Minibinder edits against a Devosia response regulatory domain

A helix-borne methionine, with two other methionines nearby and arginines around the rim, marks the site on the target, a response regulatory domain-containing protein from unclassified Devosia. The binder is a 91-residue minibinder that meets it with strands and loops. All structures and outcomes here are model predictions, so experiments might show something different.

Target sequence: MQEPARILVVDDDINVLREAERIIRSAGHVPMSIGAPQAALQMARSMAPSVILLDVLMPGFDGWDVLAALRADPQTGDIPVIMICMLGEHSDALAAGAAGSVNKPLQAAAVSAEISRVLAHAMLRQTLRA

Starting design and first baseline: DEDDPTITKYKVKNDAGEDVVVYLFSFTDKDKDGDDTTIYFAYVSDDDVDFLESGDLRAVYDAELDKDDNTLYAYYYDDDDEKKEVKIDLN

In silico complex, binder last:
Amino acid sequence: MQEPARILVVDDDINVLREAERIIRSAGHVPMSIGAPQAALQMARSMAPSVILLDVLMPGFDGWDVLAALRADPQTGDIPVIMICMLGEHSDALAAGAAGSVNKPLQAAAVSAEISRVLAHAMLRQTLRA
Amino acid sequence: DEDDPTITKYKVKNDAGEDVVVYLFSFTDKDKDGDDTTIYFAYVSDDDVDFLESGDLRAVYDAELDKDDNTLYAYYYDDDDEKKEVKIDLN
Repeated sequence: MQEPARILVVDDDINVLREAERIIRSAGHVPMSIGAPQAALQMARSMAPSVILLDVLMPGFDGWDVLAALRADPQTGDIPVIMICMLGEHSDALAAGAAGSVNKPLQAAAVSAEISRVLAHAMLRQTLRA
Repeated sequence: DEDDPTITKYKVKNDAGEDVVVYLFSFTDKDKDGDDTTIYFAYVSDDDVDFLESGDLRAVYDAELDKDDNTLYAYYYDDDDEKKEVKIDLN
């Protein structure tokens, strides 16, 4: 049951994208980074990633609005979203329907653990429904 | 579906002379004035396989279109964190 997962990362900050990519690859997964948040929904629909990492704070875009759009779309609404937040926003992320959150600056252990936890939860849901 | 991105595959050399594959995505969106605009993003791989089969994709972080010759200059970082450039002829 342990296969590489495709993980979509949405952030306008190239330094965050590069760090997230390094962490995701080190965890044995395949990162797919988007620096253009307006493409997040279309990419999620087309590629069906197993997890989405989504930054809250992106100039010109509200990450909470992107989360809401993903959750409302029938093709992407079941994809778990991990928000990339500032400290103190974890409960807001969960209340908005995210599967979890990680804080900036990204720490490899925390990000890897959250991805693993979210993937394990998604696999369990699929097993119980089958 | 008009919302799905178009994927075009290019086999090119980067500025170090290495053979790479570029997967160029495009889709139509609306700008602030309601006019159609095309959004581009891309990924670079050392492997010539179908996009969803690749396990080694590098995102294009910056791109510049030269309108005089319709060439897209795209930039990515390789495995060694070295910045690389590819040129994509959109003609």

1. Y43F with Y77F ranks better and becomes the baseline. Binder residue 43 gives up a hydrogen bond to the target's Ser33 backbone and contact with Met43, and now lies against Met32 and Met47. Binder residue 77 stays on target Arg18. A plain ring plausibly suits the nonpolar methionines, though neither edit is tested alone.

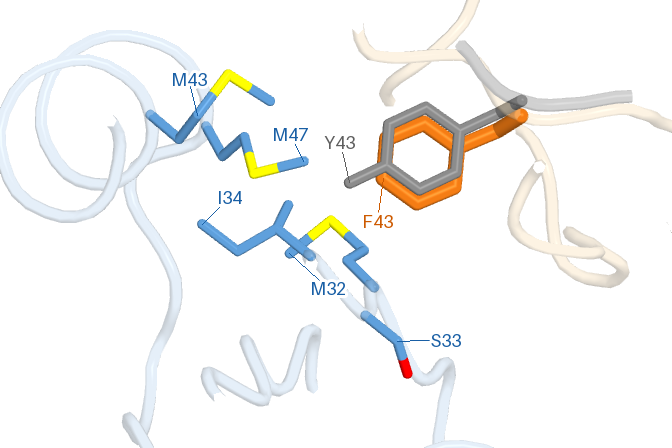
Y43F beside target Met32, Ser33, Met43 and Met47, with the old side chain gray, the new one orange and target residues blue. Only one of the repeated predictions is pictured each time, with dashes for its possible hydrogen bonds; the text goes by what most predictions agree on, which may be fewer bonds.

2. I39V, L52M and F77I together rank far worse, so the baseline stays. Beforehand, binder Phe77 rests on target Arg18, while binder Ile39 and Leu52 only graze the surface. The variant cannot be placed reliably on the target, leaving no new contacts to explain the drop.

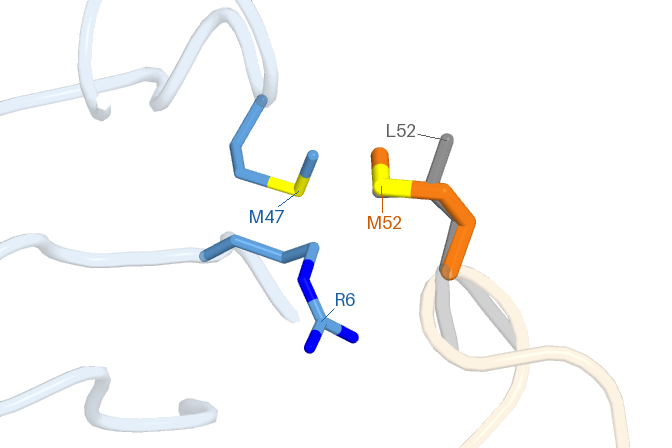
L52M near target Arg6 and Met47.

3. The variant with F41V, L52E and L57I ranks better, and all three edits carry forward. Binder Val41 keeps target Met43 but sheds the ring's contacts with Ile34, Ala36 and Ala39. Binder Ile57 preserves the backbone hydrogen bond to target Arg25 and the packing against Val30 and Met32, while binder Glu52 remains peripheral. The contacts do not clearly explain the gain.

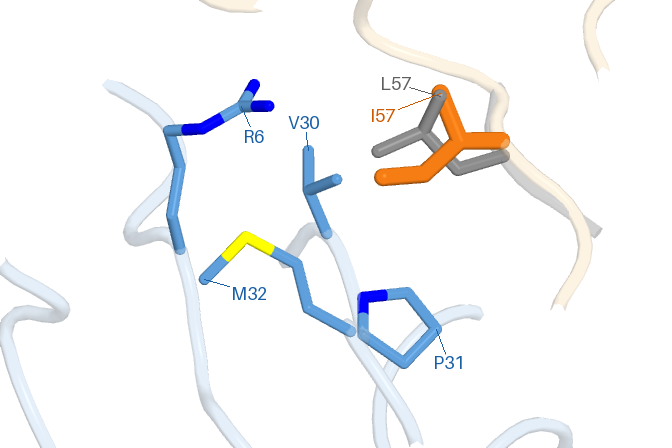
L57I among target Arg6, Val30, Pro31 and Met32.

4. G55K plus I88V ranks about the same and is not kept. Binder Lys55 only brushes target Val30, as the glycine does, and binder residue 88 has no lasting contact in either form.

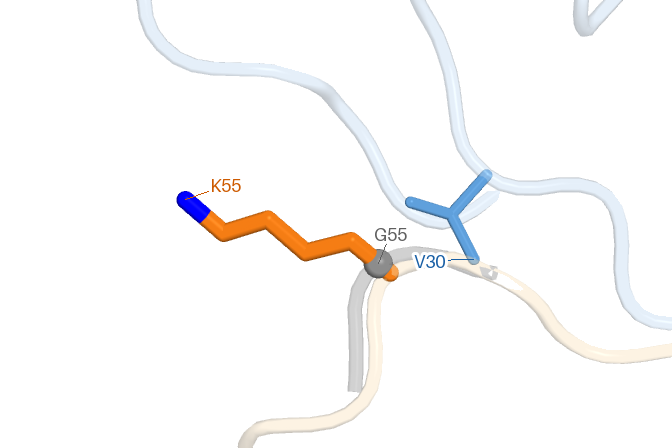
G55K next to target Val30.

5. With F25Y, I39T and R58E, the design ranks far worse, and the edits are dropped. Binder Tyr25 still meets target Met43, and binder Thr39 reaches target Gln38. Binder residue 58 trades one like-charge neighbour for another, target Arg25 for Glu21. The backbone hydrogen bonds from binder Phe51 and Ser54 to target Arg6 also disappear, which may contribute to the fall.

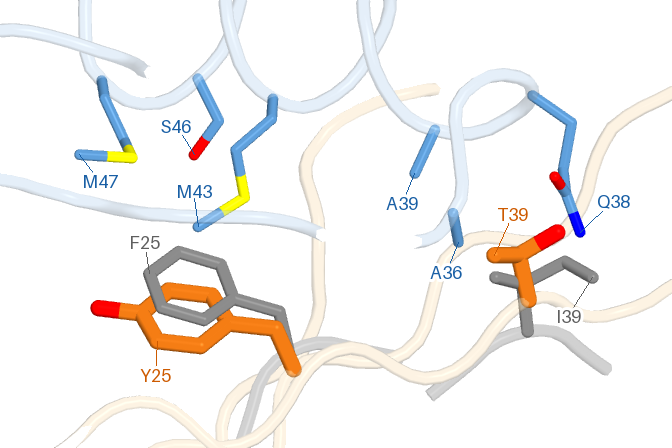
F25Y and I39T with target Gln38, Ala39, Met43 and Ser46.

6. F25L and F43P rank far worse as a pair and are discarded. The binder's two rings cover target Met32, Met43 and Met47, whereas their replacements merely skim Met43. The binder shifts and loses its backbone bonds to target Arg6. Proline lacks the amide hydrogen used in strand pairing, so it may also disturb the sheet.

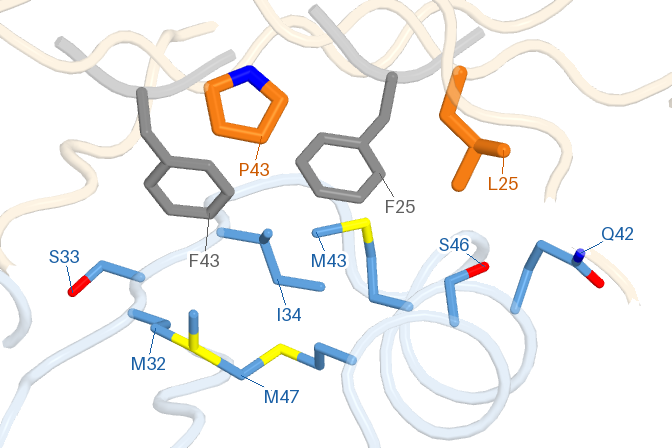
F43P and F25L facing target Met32, Met43 and Met47.

7. Combining P5H, V41W and A59M gives a variant that ranks far worse, and the baseline holds. Binder His5 hydrogen bonds to target Ser46, binder Trp41 bonds to the target's Ser33 backbone and spreads over Ile34 to Ala36, and binder Met59 reaches target Leu17 and Ile34. The added contacts do not account for the result; perhaps these strand positions have too little room for the combined bulk.

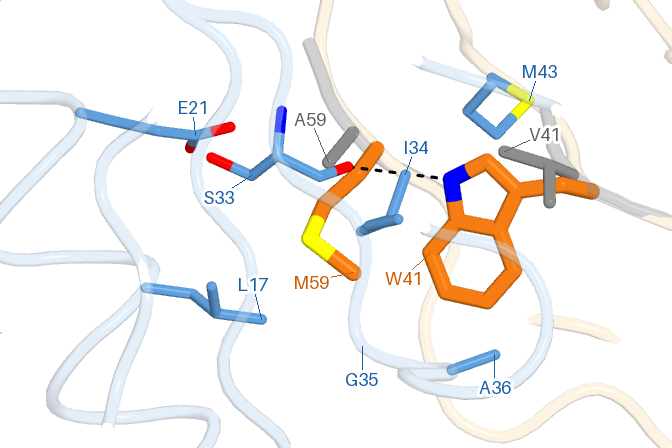
V41W and A59M with target Leu17, Ser33, Ile34, Ala36 and Met43.

8. F27W with F51R ranks worse and is set aside. Binder Trp27 adds contact with target Met43, but binder Arg51 leaves the surface where the phenylalanine covers target Met32 and Met47. The loop's backbone bonds to target Arg6 go too. A positive charge probably fits poorly between methionines and an arginine.

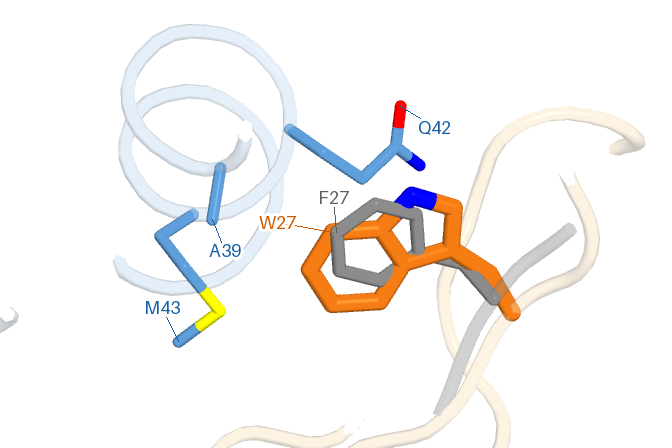
F27W beside target Ala39, Gln42 and Met43.

9. S54N, G55K and A59S rank better, giving a new baseline. Binder Ser59 stays against target Ser33 and adds hydrogen bonds to that residue's backbone and to target Glu21. Binder Asn54 retains the backbone bond to target Arg6, and binder Lys55 now settles on target Val30. A small hydroxyl finding polar partners is an appealing explanation, but the serine is not isolated.

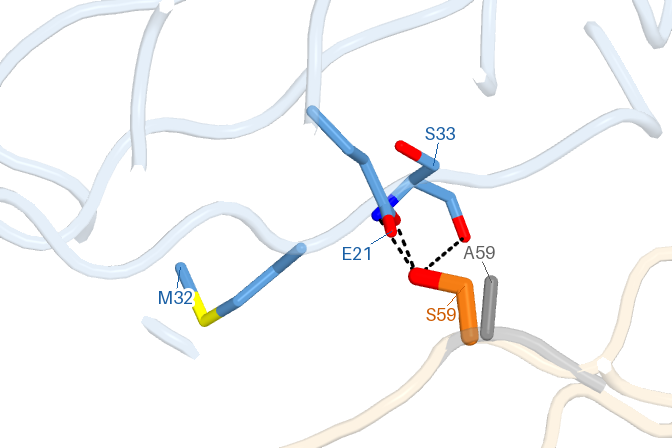
A59S with target Glu21, Met32 and Ser33.

10. The set F25W, F43N and K55P ranks far worse and is not adopted. Binder Trp25 gains target Met32 and a hydrogen bond to Ser46, but polar binder Asn43 loses target Met47, and binder Pro55 loosens from target Val30. The loop's backbone bonds to target Arg6 vanish, and a side-chain bond from binder Asn54 apparently does not compensate.

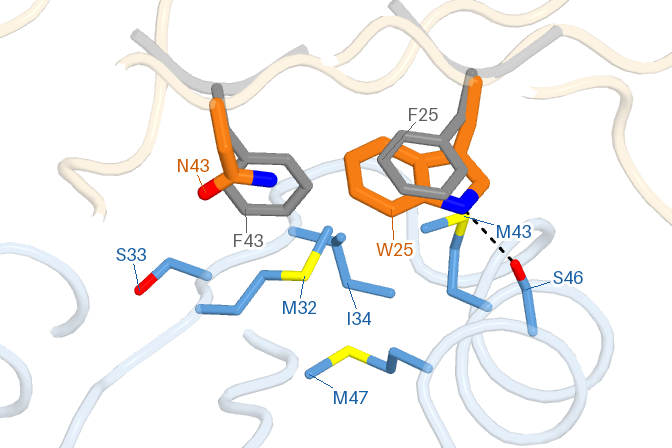
F25W and F43N near target Met32, Met43, Ser46 and Met47.

11. P5F, F25Y and F77D leave the ranking about level, and the baseline is unchanged. Binder Asp77 replaces ring packing with salt bridges to target Arg18 and Arg22, and binder Tyr25 adds target Gln42. Meanwhile binder Phe5 loses target Ser46, and binder Tyr61 loses its hydrogen bond to target Glu21. Gains and losses may cancel. Tyr25 is tolerated here, so it seems unlikely to explain variant 5 alone.

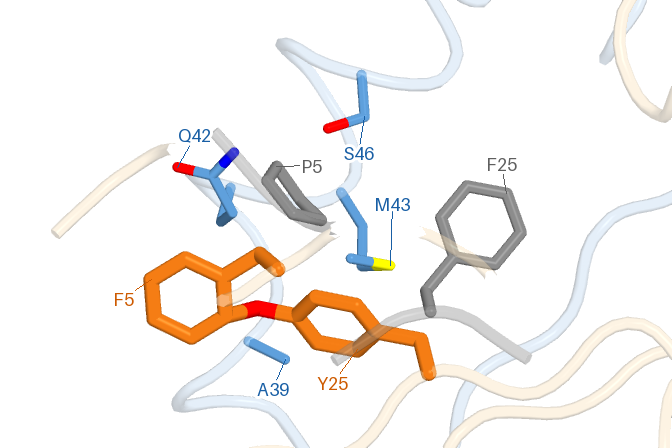
P5F and F25Y alongside target Ala39, Gln42, Met43 and Ser46.

12. A variant carrying D3T, N14D and R58F ranks much like the baseline and is not retained. Binder Phe58 keeps contact with target Arg25 while removing the like-charge pairing, with no evident benefit. Binder Thr3 hardly reaches target Gln42, and binder Asp14 stays off the interface.

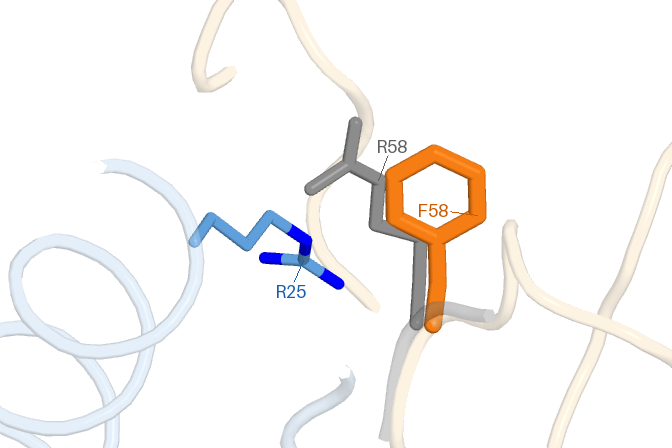
R58F next to target Arg25.

13. E2A, D56N and R58L make no clear difference to the ranking, and none is carried forward. Binder residues 2 and 56 lack stable contacts before and after. Binder Leu58 removes the charge beside target Arg25 but scarcely meets it, again suggesting that this repulsion costs little.

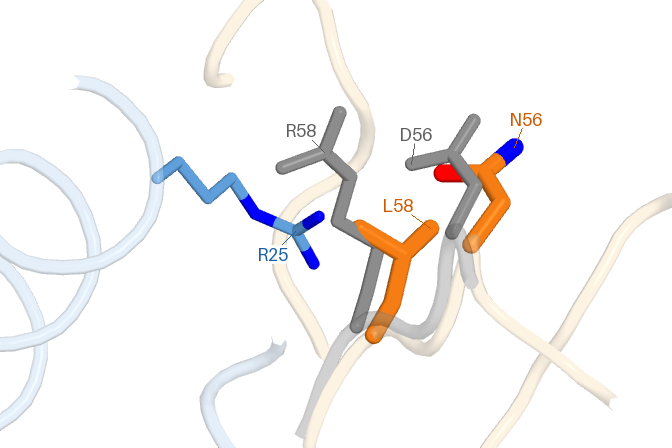
R58L and D56N with target Arg25.

14. Under D29L, N54F and K55Y, the design ranks worse, so the baseline stands. Binder Leu29 gains target Gln38, and binder Tyr55 lies across target Pro4 and Val30. However, binder residue 54 loses its backbone bond to target Arg6, and binder Phe51 comes off target Met32. Two new rings may distort the loop.

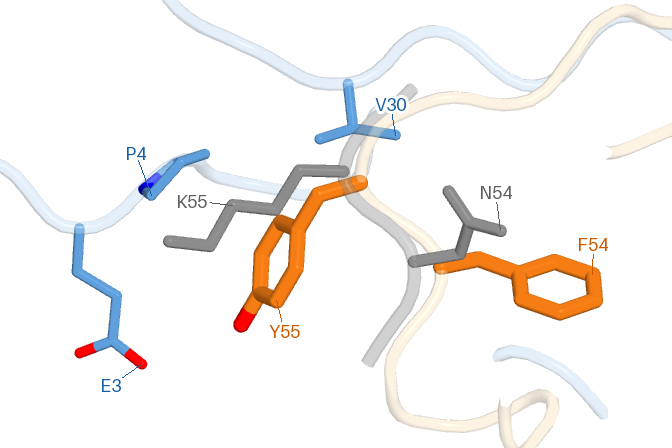
K55Y and N54F near target Glu3, Pro4 and Val30.

15. F25A, F51Y and E52A rank worse and are left behind. Binder Ala25 has little reach toward target Met43, and binder Ala52 stays marginal. Binder Tyr51 keeps the backbone bond to target Arg6, but both it and binder Phe43 lose target Met47. Thinner coverage of the methionines is a likely cost.

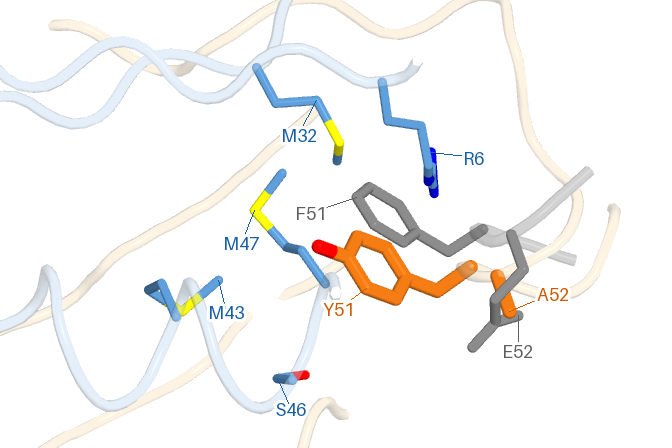
F51Y and E52A with target Arg6, Met32 and Met47.

16. Together, E2A, F27Y and R58F rank better and enter the baseline. Binder Ala2 now contacts target Gln42, binder Tyr27 keeps target Ala39 and Gln42, and binder Phe25 adds target Ser46. Binder Phe58 only grazes target Arg25. E2A and R58F each appear in earlier neutral variants, which hints at Tyr27 or the combination without settling it.

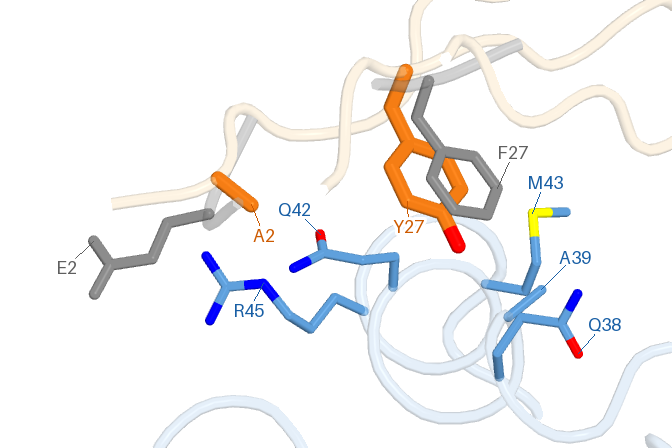
F27Y and E2A beside target Gln38, Ala39, Gln42 and Arg45.

17. With D50P, A74G and Y75F, the ranking is essentially unchanged, and the edits are not taken up. Binder Phe75 picks up target Ile14, while binder residues 50 and 74 remain out of steady contact. The extra nonpolar contact brings no visible net gain.

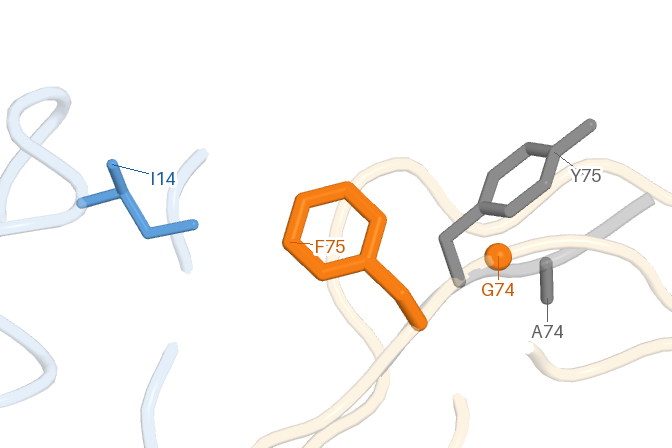
Y75F and A74G near target Ile14.

18. F43I, N54K and F58L rank far worse, leaving the baseline in place. In the baseline, binder Phe43 spans target Met32 and Met47, and binder Asn54 bonds to target Arg6. The variant has no dependable modelled placement, so losing the ring and putting a lysine near that arginine are only candidate causes.

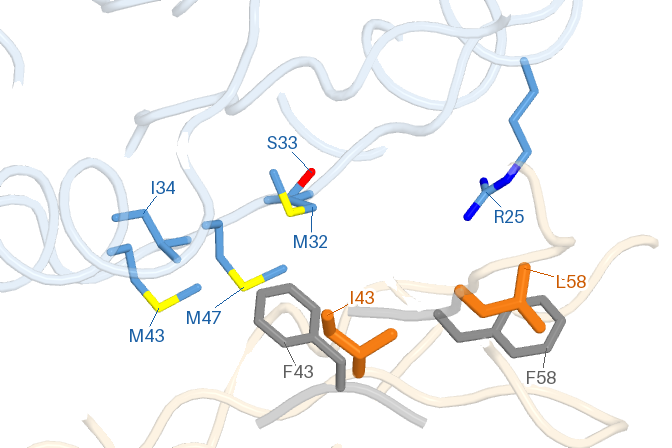
F43I and F58L with target Arg25, Met32, Met43 and Met47.

The best design overall is variant 16, which accumulates the edits of variants 1, 3, 9 and 16. It ranks far better than the start, and its interface is predicted with confidence.

Final sequence: DADDPTITKYKVKNDAGEDVVVYLFSYTDKDKDGDDTTIYVAFVSDDDVDFEENKDIFSVYDAELDKDDNTLYAYYFDDDDEKKEVKIDLN

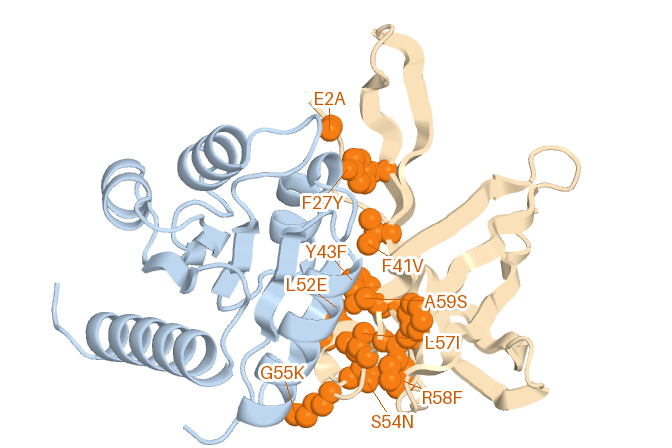
The whole final complex, with the target pale blue, the binder pale orange and side chains that differ from the start as orange spheres.

The predictions favor a binder that covers target Met32, Met43 and Met47 with phenylalanines at binder positions 25, 43 and 51. They also favor a loop whose backbone bonds to target Arg6 from binder positions 51 and 54, and to target Arg25 from binder Ile57, whose nonpolar side chain covers target Val30 and Met32. Compact Val41 and hydrogen-bonding Ser59 suit the binder's central strands. At the rim, binder Tyr27 meets target Ala39 and Gln42, binder Tyr61 and Phe77 meet target Ile14 and Arg18, and binder Asp4 and Asp81 pair with target Arg45, Arg18 and Arg22.

Because the edits come in groups, what to avoid is inferred: losing the ring at binder position 43, shrinking 25, charging 51, or enlarging 41 and 59 together. Every variant seen to lose a backbone bond to target Arg6 ranks worse or far worse, so the predictions favor preserving that loop and the methionine cover over adding contacts elsewhere.